# Mutants of a nanobody against a Bacteroidota four helix bundle protein

The target is a four helix bundle protein from Bacteroidota: MASIECVEDLQVWQLARDLSFYVKKLTLKGPFLKHFKFSSQITSAAGSTMDNVAEGFERDGNKEFINFLNIAKGSNGEVRSQSYRALDWNYISAEEHEKVLVLTEKLKFKLQGLIRTLKNSGGKGYK

The starting nanobody, numbered sequentially along its chain: EVQLVESGGGVVQPGGSLRLSCAASGFTVSNSYMYWYRQAAGIERELIARIMTDGSTGYVDSVKGRFTISRDNSENTMYLQMNSLRAEDTGLYYCAAAPLDDGEYSADPYWGQGTLVTVSS

All structures and changes in binding described here are computed predictions, not measurements.

## A98L and D102W

Grafting A98L and D102W onto CDR3 of the starting design, our first template, is predicted to loosen its grip on the target. In the template, Ala98 rests against the target's Val102, and Asp102 forms a salt bridge with the target's Lys106. The mutant cannot be placed reliably, so there are no new contacts to read. Leucine may crowd a spot that suits a methyl group, and tryptophan gives up the charge pair, but the two effects cannot be separated. Neither mutation is kept.

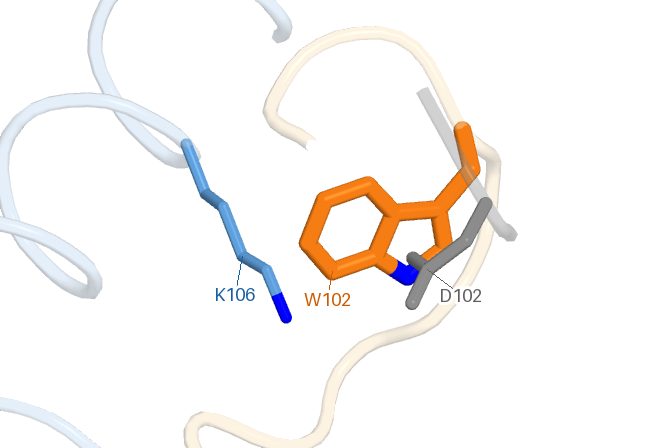
D102W beside the target's Lys106, with the old side chain in gray, the new one in orange and the target in blue. These views use one predicted model apiece and draw its polar contacts as dashes; a bond that most other predictions lack is treated as absent in the text.

## Y33K

With Y33K in CDR1, the nanobody's predicted engagement with the target fades. Its Tyr33 does two jobs, hydrogen bonding to the target's Arg80 and lying against Leu101, Val102 and Glu105 on a target helix. With lysine, no dependable binding mode emerges. A flexible chain is probably a poor substitute for the flat ring, and it would bring a positive charge toward Arg80. The template keeps its tyrosine.

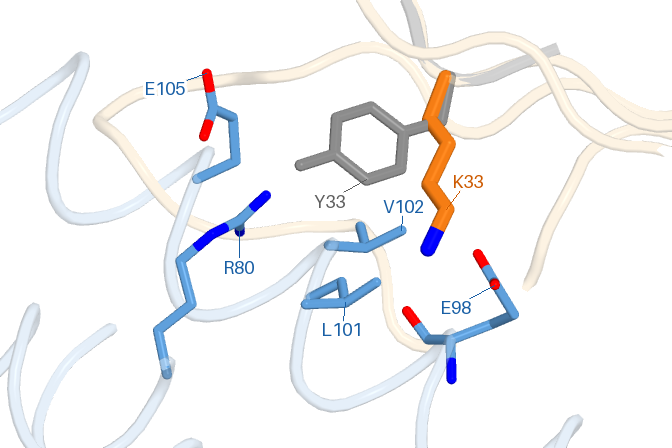
Y33K laid onto the template's pose, among the target's Arg80, Leu101, Val102 and Glu105.

## Y33D

An acid at the same position, Y33D, weakens computed binding. Aspartate could in principle pair with the target's Arg80, but it is much shorter than tyrosine and offers little surface to the target's Leu101 and Val102. It might also repel the target's Glu105. These are inferences from the template, since the mutant's position on the target is uncertain. The mutation is dropped.

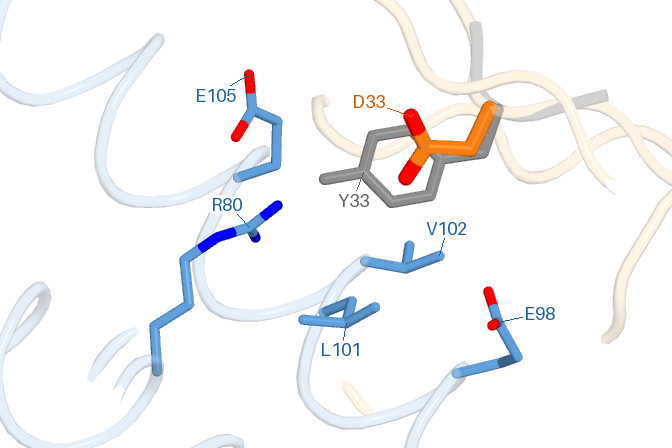
Y33D superimposed on the template's pose, with target residues Arg80, Leu101, Val102 and Glu105.

## Y33E

Swap in Y33E and the nanobody ends up a weaker binder in the prediction. Glutamate reaches one methylene farther than aspartate, yet again no trustworthy complex results. With both signs of charge faring poorly, the simplest reading is that this position depends on tyrosine's combination of a ring for packing and a hydroxyl for hydrogen bonding. The template is unchanged.

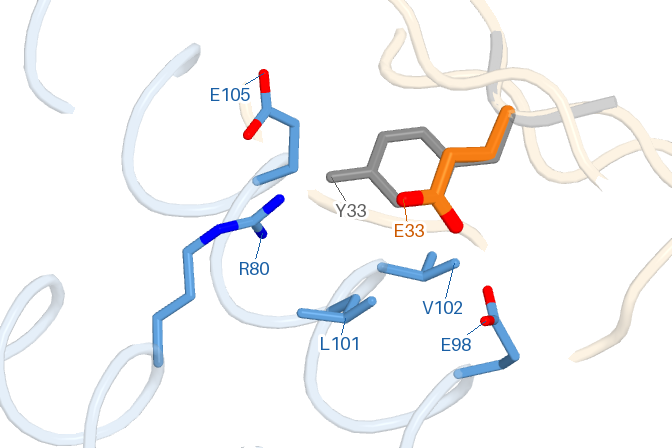
Y33E placed in the template's pose, near the target's Arg80, Leu101, Val102 and Glu105.

## Y105T

The Y105T mutant, altered in CDR3, is expected to bind much more strongly. The binder's Tyr105 leans on the target's Leu15, whereas threonine sits against the target's Gln11. Nearby, the backbone of the binder's Gly103 gains a hydrogen bond to that same glutamine, although its Ala107 loses contact with the target's Lys99. The small, branched side chain plausibly lets the loop settle closer to the helix than the bulky ring allows. This mutant becomes the template.

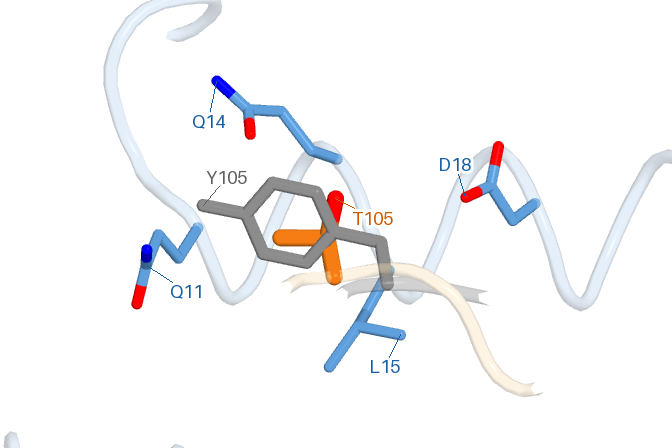
Y105T facing the target's Gln11, Gln14, Leu15 and Asp18.

## S106Y

According to the prediction, the S106Y mutant binds the target worse than the template. This CDR3 residue hydrogen bonds to the target's Lys106 through its backbone, and tyrosine preserves that bond. Two other backbone bonds disappear, from the binder's Pro99 to the target's Lys106 and from the binder's Gly103 to the target's Gln11. That suggests the large ring disturbs the shape of the loop while adding no contact of its own. Ser106 stays.

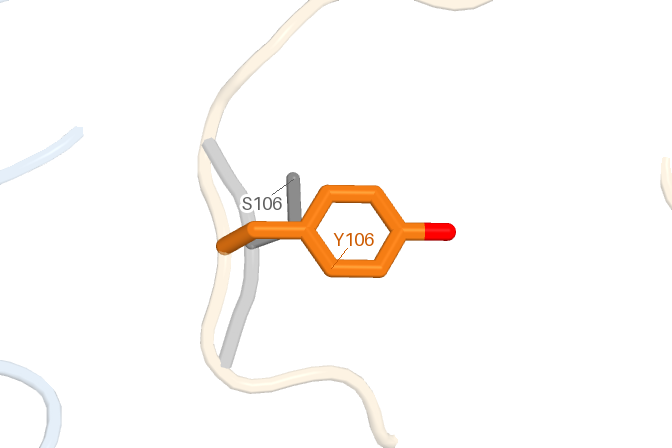
S106Y, with no target residue near enough to be drawn.

## E104W

Putting E104W into the template's CDR3 greatly loosens its modelled grip. Both glutamate and tryptophan make a backbone hydrogen bond to the target's Lys106, so again the changes lie elsewhere. The binder's Pro99 loses its backbone bond to that lysine, its Leu100 leaves the target's Phe109, and its Thr105 leaves the target's Gln11. Its Ala107 does return to the target's Lys99, but the indole appears to shift the loop out of register overall. The mutation is set aside.

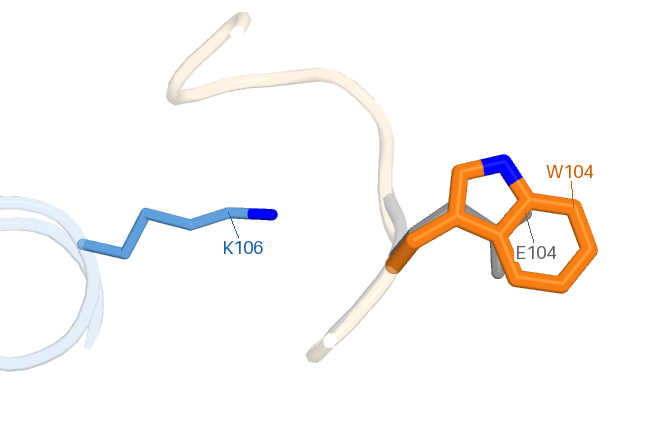
E104W next to the target's Lys106.

## G58R

The G58R mutant's computed engagement with the target intensifies. Gly58, in the binder's CDR2, has no side chain and no consistent partner. Arginine reaches across to hydrogen bond with the target's His97 and form a salt bridge with its Glu98, while the binder's Tyr33 gains a hydrogen bond to the target's Glu105. A long, positive side chain seems well matched to this acidic stretch of helix. Arg58 joins Thr105 in the template.

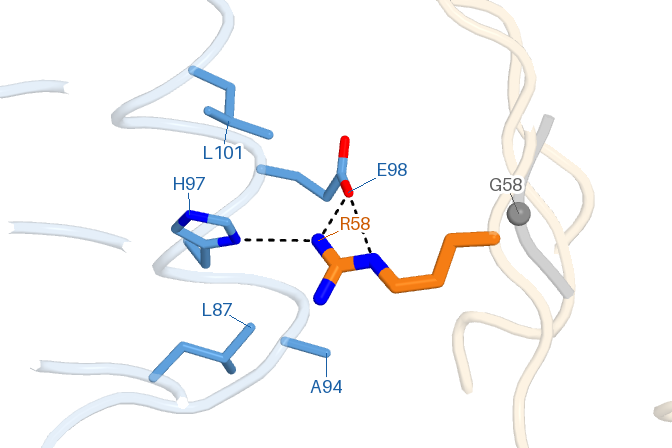
G58R with the target's Ala94, His97, Glu98 and Leu101.

## R50D

A charge reversal in CDR2, R50D, sharply weakens predicted binding. The binder's Arg50 lies along the target's Glu98 and forms a salt bridge with it. Aspartate still touches Glu98, but now two negative charges sit together, and the binder's Tyr35 loses its hydrogen bond to that glutamate. The binder's Met52, Thr53 and Arg58 pick up packing against the target's Leu101, Glu105 and Glu98, respectively, which apparently cannot offset turning an attraction into a repulsion. Arg50 is retained.

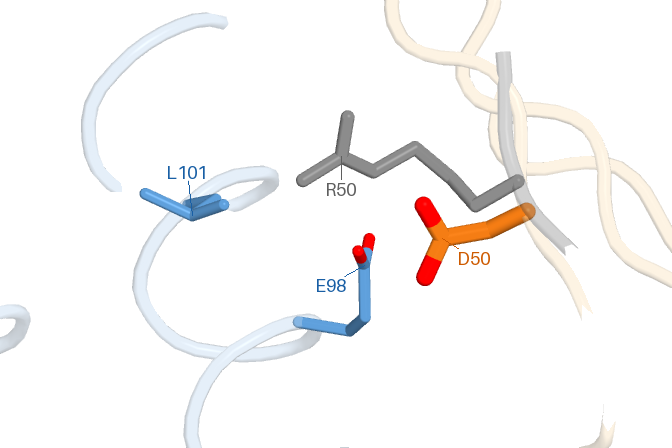
R50D beside the target's Glu98 and Leu101.

## A107N

Swap A107N into CDR3 and the result is a much weaker predicted binder. Alanine and asparagine both contact the target's Leu103, but in the mutant the binder's Gly103 no longer makes its backbone bond to the target's Gln11. An amide is larger than a methyl group and costly to strip of water beside a leucine, so it may push the loop outward. The contact changes alone are modest for so large a drop. The template keeps Ala107.

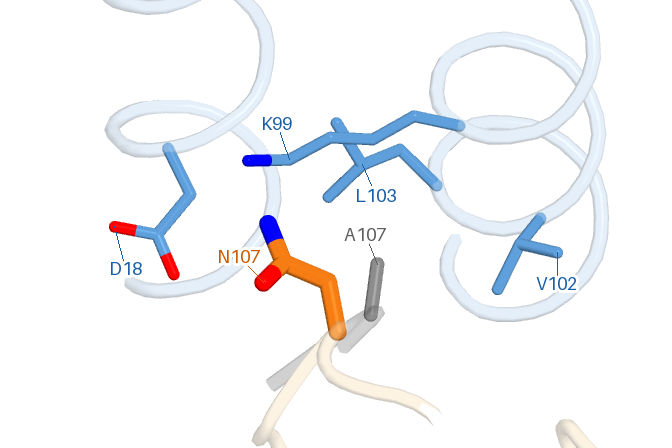
A107N among the target's Asp18, Lys99, Val102 and Leu103.

## G103W

The G103W mutant is expected to bind less strongly. In the template, this CDR3 glycine hydrogen bonds through its backbone to the target's Gln11, whereas tryptophan only grazes that residue. The bulky, rigid indole may be hard to accommodate while the main chain holds its bonding position. The mutation is not carried forward.

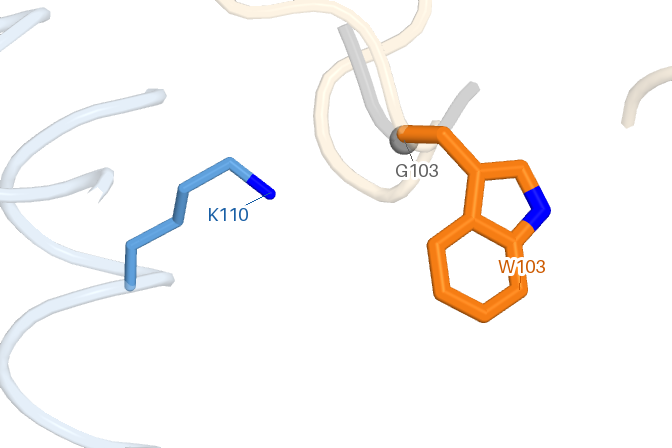
G103W with the target's Lys110.

## R58Y

By the prediction, the R58Y mutant binds about as well as the template. Tyrosine gives up arginine's hydrogen bond to the target's His97 and salt bridge to Glu98. It rests instead on the target's Ala94, and the binder's framework residue Leu47 gains a backbone hydrogen bond to the target's Glu95. The trade looks roughly even, which implies that a positive charge is only one way to use this position. With no clear gain, Arg58 remains.

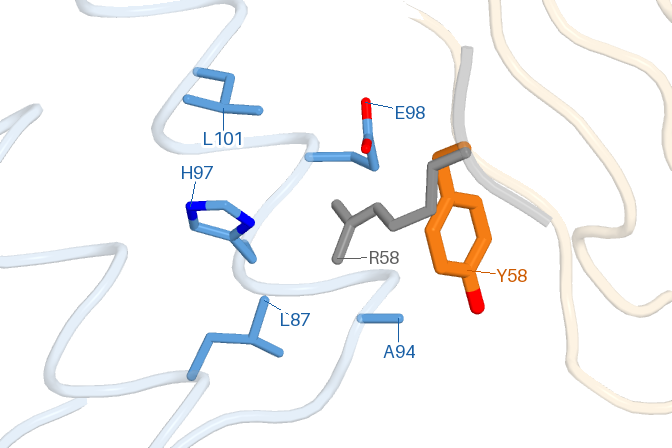
R58Y near the target's Leu87, Ala94, His97 and Glu98.

## L100Y and S106I

Grafting L100Y and S106I onto the template's CDR3 is predicted to loosen its grip severely. The binder's Leu100 lies against the target's Glu105 and Lys106, and the backbone of its Ser106 bonds to the same lysine. The double mutant has no well-defined placement on the target. Added bulk at two points around that lysine could distort the loop, in line with S106Y, but either mutation might account for most of the loss. Both are discarded.

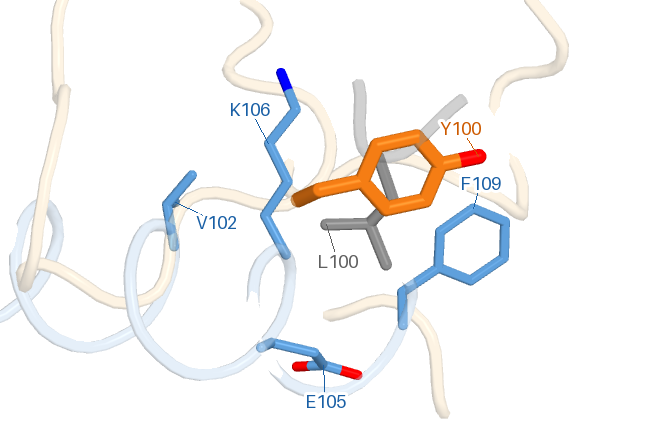
L100Y laid onto the template's pose, with the target's Val102, Glu105, Lys106 and Phe109.

## L100I and G103R

With L100I and G103R together in CDR3, modelled engagement grows stronger. Ile100 keeps leucine's contacts with the target's Glu105 and Lys106 and also meets its Val102 and Phe109, spanning about two helical turns. Arg103 preserves the backbone bond to the target's Gln11, so glycine is not required for it, and a flexible side chain may move aside where tryptophan cannot. The binder's Asp102 also gains a backbone bond to the target's Lys110. The broader packing is an appealing explanation, but neither mutation is tested alone, so the credit belongs to the pair. Both enter the template.

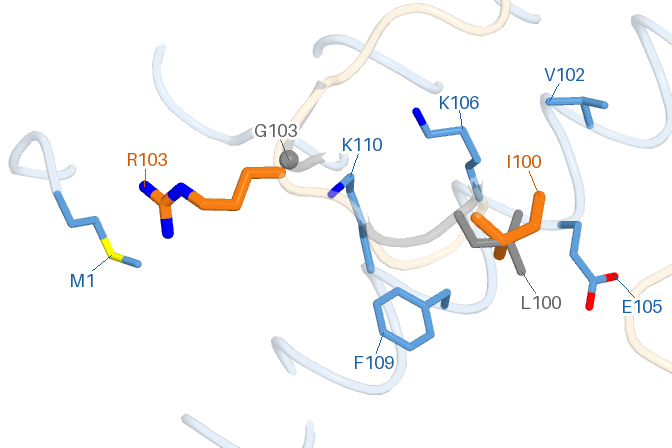
L100I and G103R with the target's Val102, Glu105, Lys106, Phe109 and Lys110.

## E104P

A proline in CDR3, E104P, weakens computed binding. The backbone of the binder's Glu104 hydrogen bonds to the target's Lys106, which proline merely brushes. The neighbouring Arg103 loses its bond to the target's Gln11, although the binder's Ala107 regains contact with the target's Lys99. Proline restricts the main chain, and like tryptophan here it probably alters the loop's conformation. Glu104 stays.

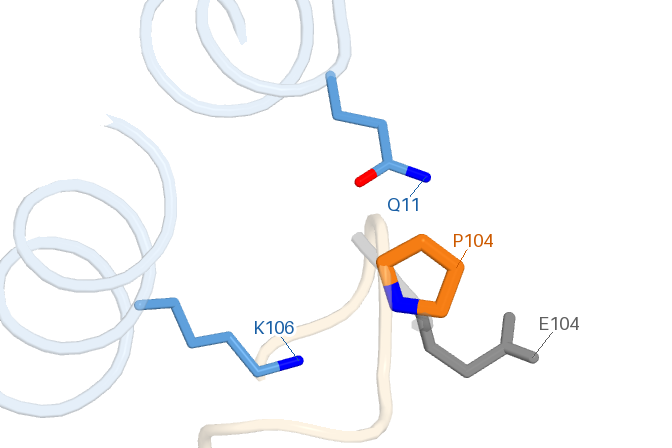
E104P with the target's Gln11 and Lys106.

## R50N and T105L

Swap in R50N in CDR2 and T105L in CDR3, and the nanobody is predicted to end up a far weaker binder. In the template, Arg50 pairs with the target's Glu98, and Thr105 now touches both Gln11 and Leu15 of the target. The mutant complex is too uncertain to interpret. Neutral asparagine cannot make the salt bridge, and leucine restores some of the bulk that tyrosine had at position 105. Either could be costly, and their shares are unknown. Neither is kept.

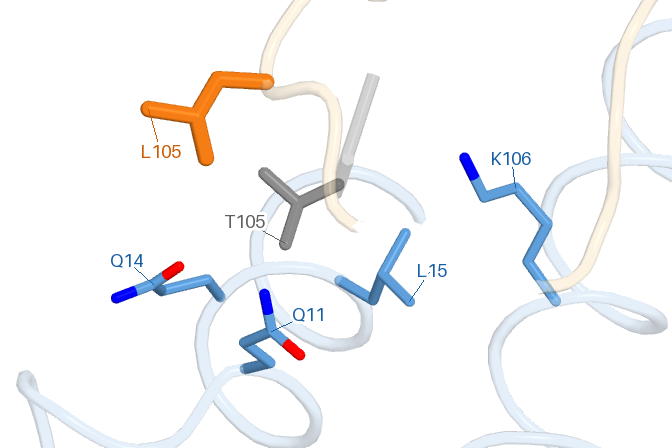
T105L superimposed on the template's pose, near the target's Gln11, Gln14, Leu15 and Lys106.

## Y33W

The Y33W mutant is expected to bind much less strongly. Tryptophan in CDR1 still covers the target's Leu101, Val102 and Glu105, but lacks tyrosine's hydrogen bonds to the target's Arg80 and Glu105. The binder's Arg58 also lets go of the target's His97 and Glu98, and its Ile100 leaves the target's Phe109, while its Leu47 comes against Glu98. Aromatic packing alone therefore seems insufficient, and the larger ring may displace the nanobody. Tyr33 is retained.

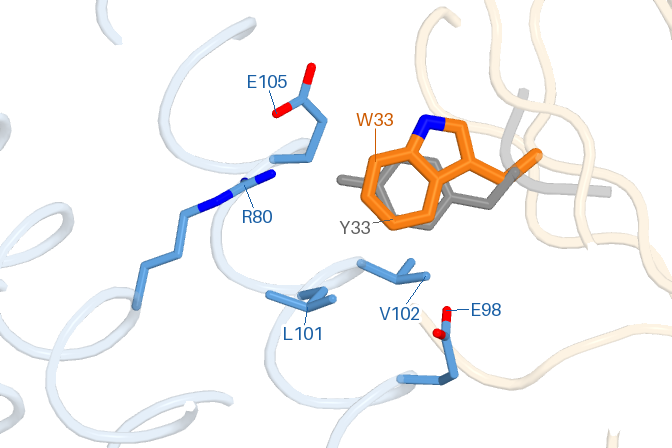
Y33W among the target's Arg80, Glu98, Leu101, Val102 and Glu105.

## R58Q

According to the prediction, the R58Q mutant binds far worse than the template. Glutamine, shorter and neutral, loses arginine's bonds to the target's His97 and Glu98 and finds no lasting partner. The only gain is a contact between the binder's Leu47 and that glutamate. Taken with glycine and tyrosine, this suggests that position 58 needs a side chain that actually engages the helix, whether by charge or by packing. The template keeps Arg58.

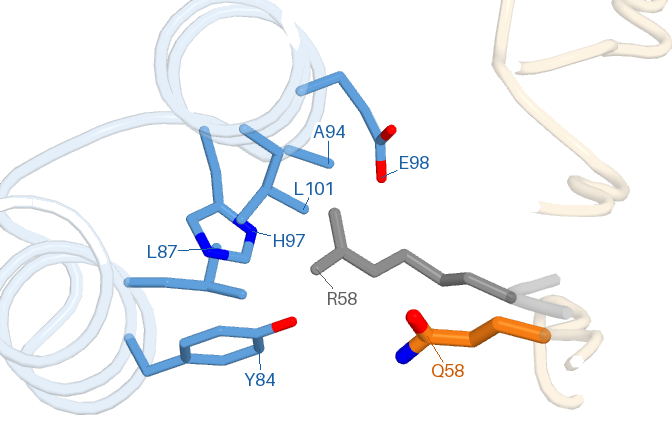
R58Q with the target's Tyr84, Ala94, His97 and Glu98.

## Y105T, G58R, L100I and G103R together

The best design in the series carries these four mutations. It is predicted to bind far better than the start, with a confidently modelled interface.

Its sequence is: EVQLVESGGGVVQPGGSLRLSCAASGFTVSNSYMYWYRQAAGIERELIARIMTDGSTRYVDSVKGRFTISRDNSENTMYLQMNSLRAEDTGLYYCAAAPIDDRETSADPYWGQGTLVTVSS

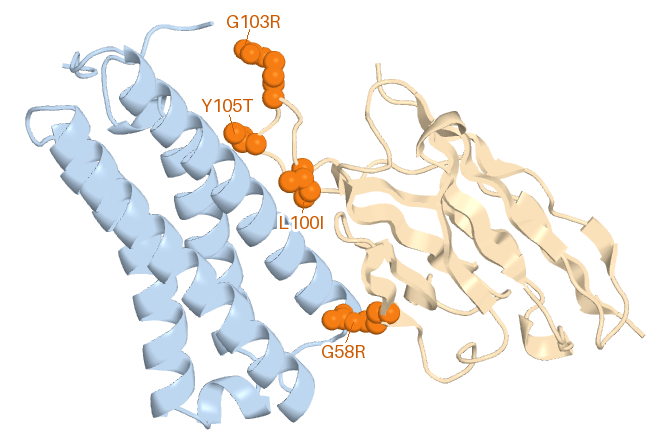
The whole final complex, with the target in pale blue, the nanobody in pale orange and the side chains that differ from the start as orange spheres.

## What this target wants from a binder

The predictions favor a binder that follows the target's helical surface from Glu95 to Lys110 and also reaches Arg80, Gln11 and Leu15. At the acidic end they favor positive charges and hydrogen bond donors. The binder's Tyr35, Arg50 and Arg58 converge on the target's Glu98, and its framework Tyr37 bonds to the target's Glu95. Binder position 50 does best as arginine, while 58 accepts arginine or tyrosine. At binder position 33, tyrosine outperforms every replacement tried, probably because it both covers the target's Leu101 and Val102 and bonds to the charged residues beside them.

In CDR3, the predictions favor compact side chains at the packing positions: Ala98, Ile100, Thr105 and Ala107. The binder's Asp102 and Asp108 supply negative charges for the target's Lys106 and Lys99, respectively. Much of the remaining recognition runs through the loop's backbone, from Asp102 to the target's Lys110, from Arg103 to its Gln11, and from Glu104 and Ser106 to its Lys106.

The changes to avoid in the binder are a charge or tryptophan at 33, an acid at 50, glycine or glutamine at 58, large aromatics at 103 through 106, proline at 104 and asparagine at 107. Even where a residue meets the target only through its backbone, the predictions favor a side chain that preserves the shape of the loop.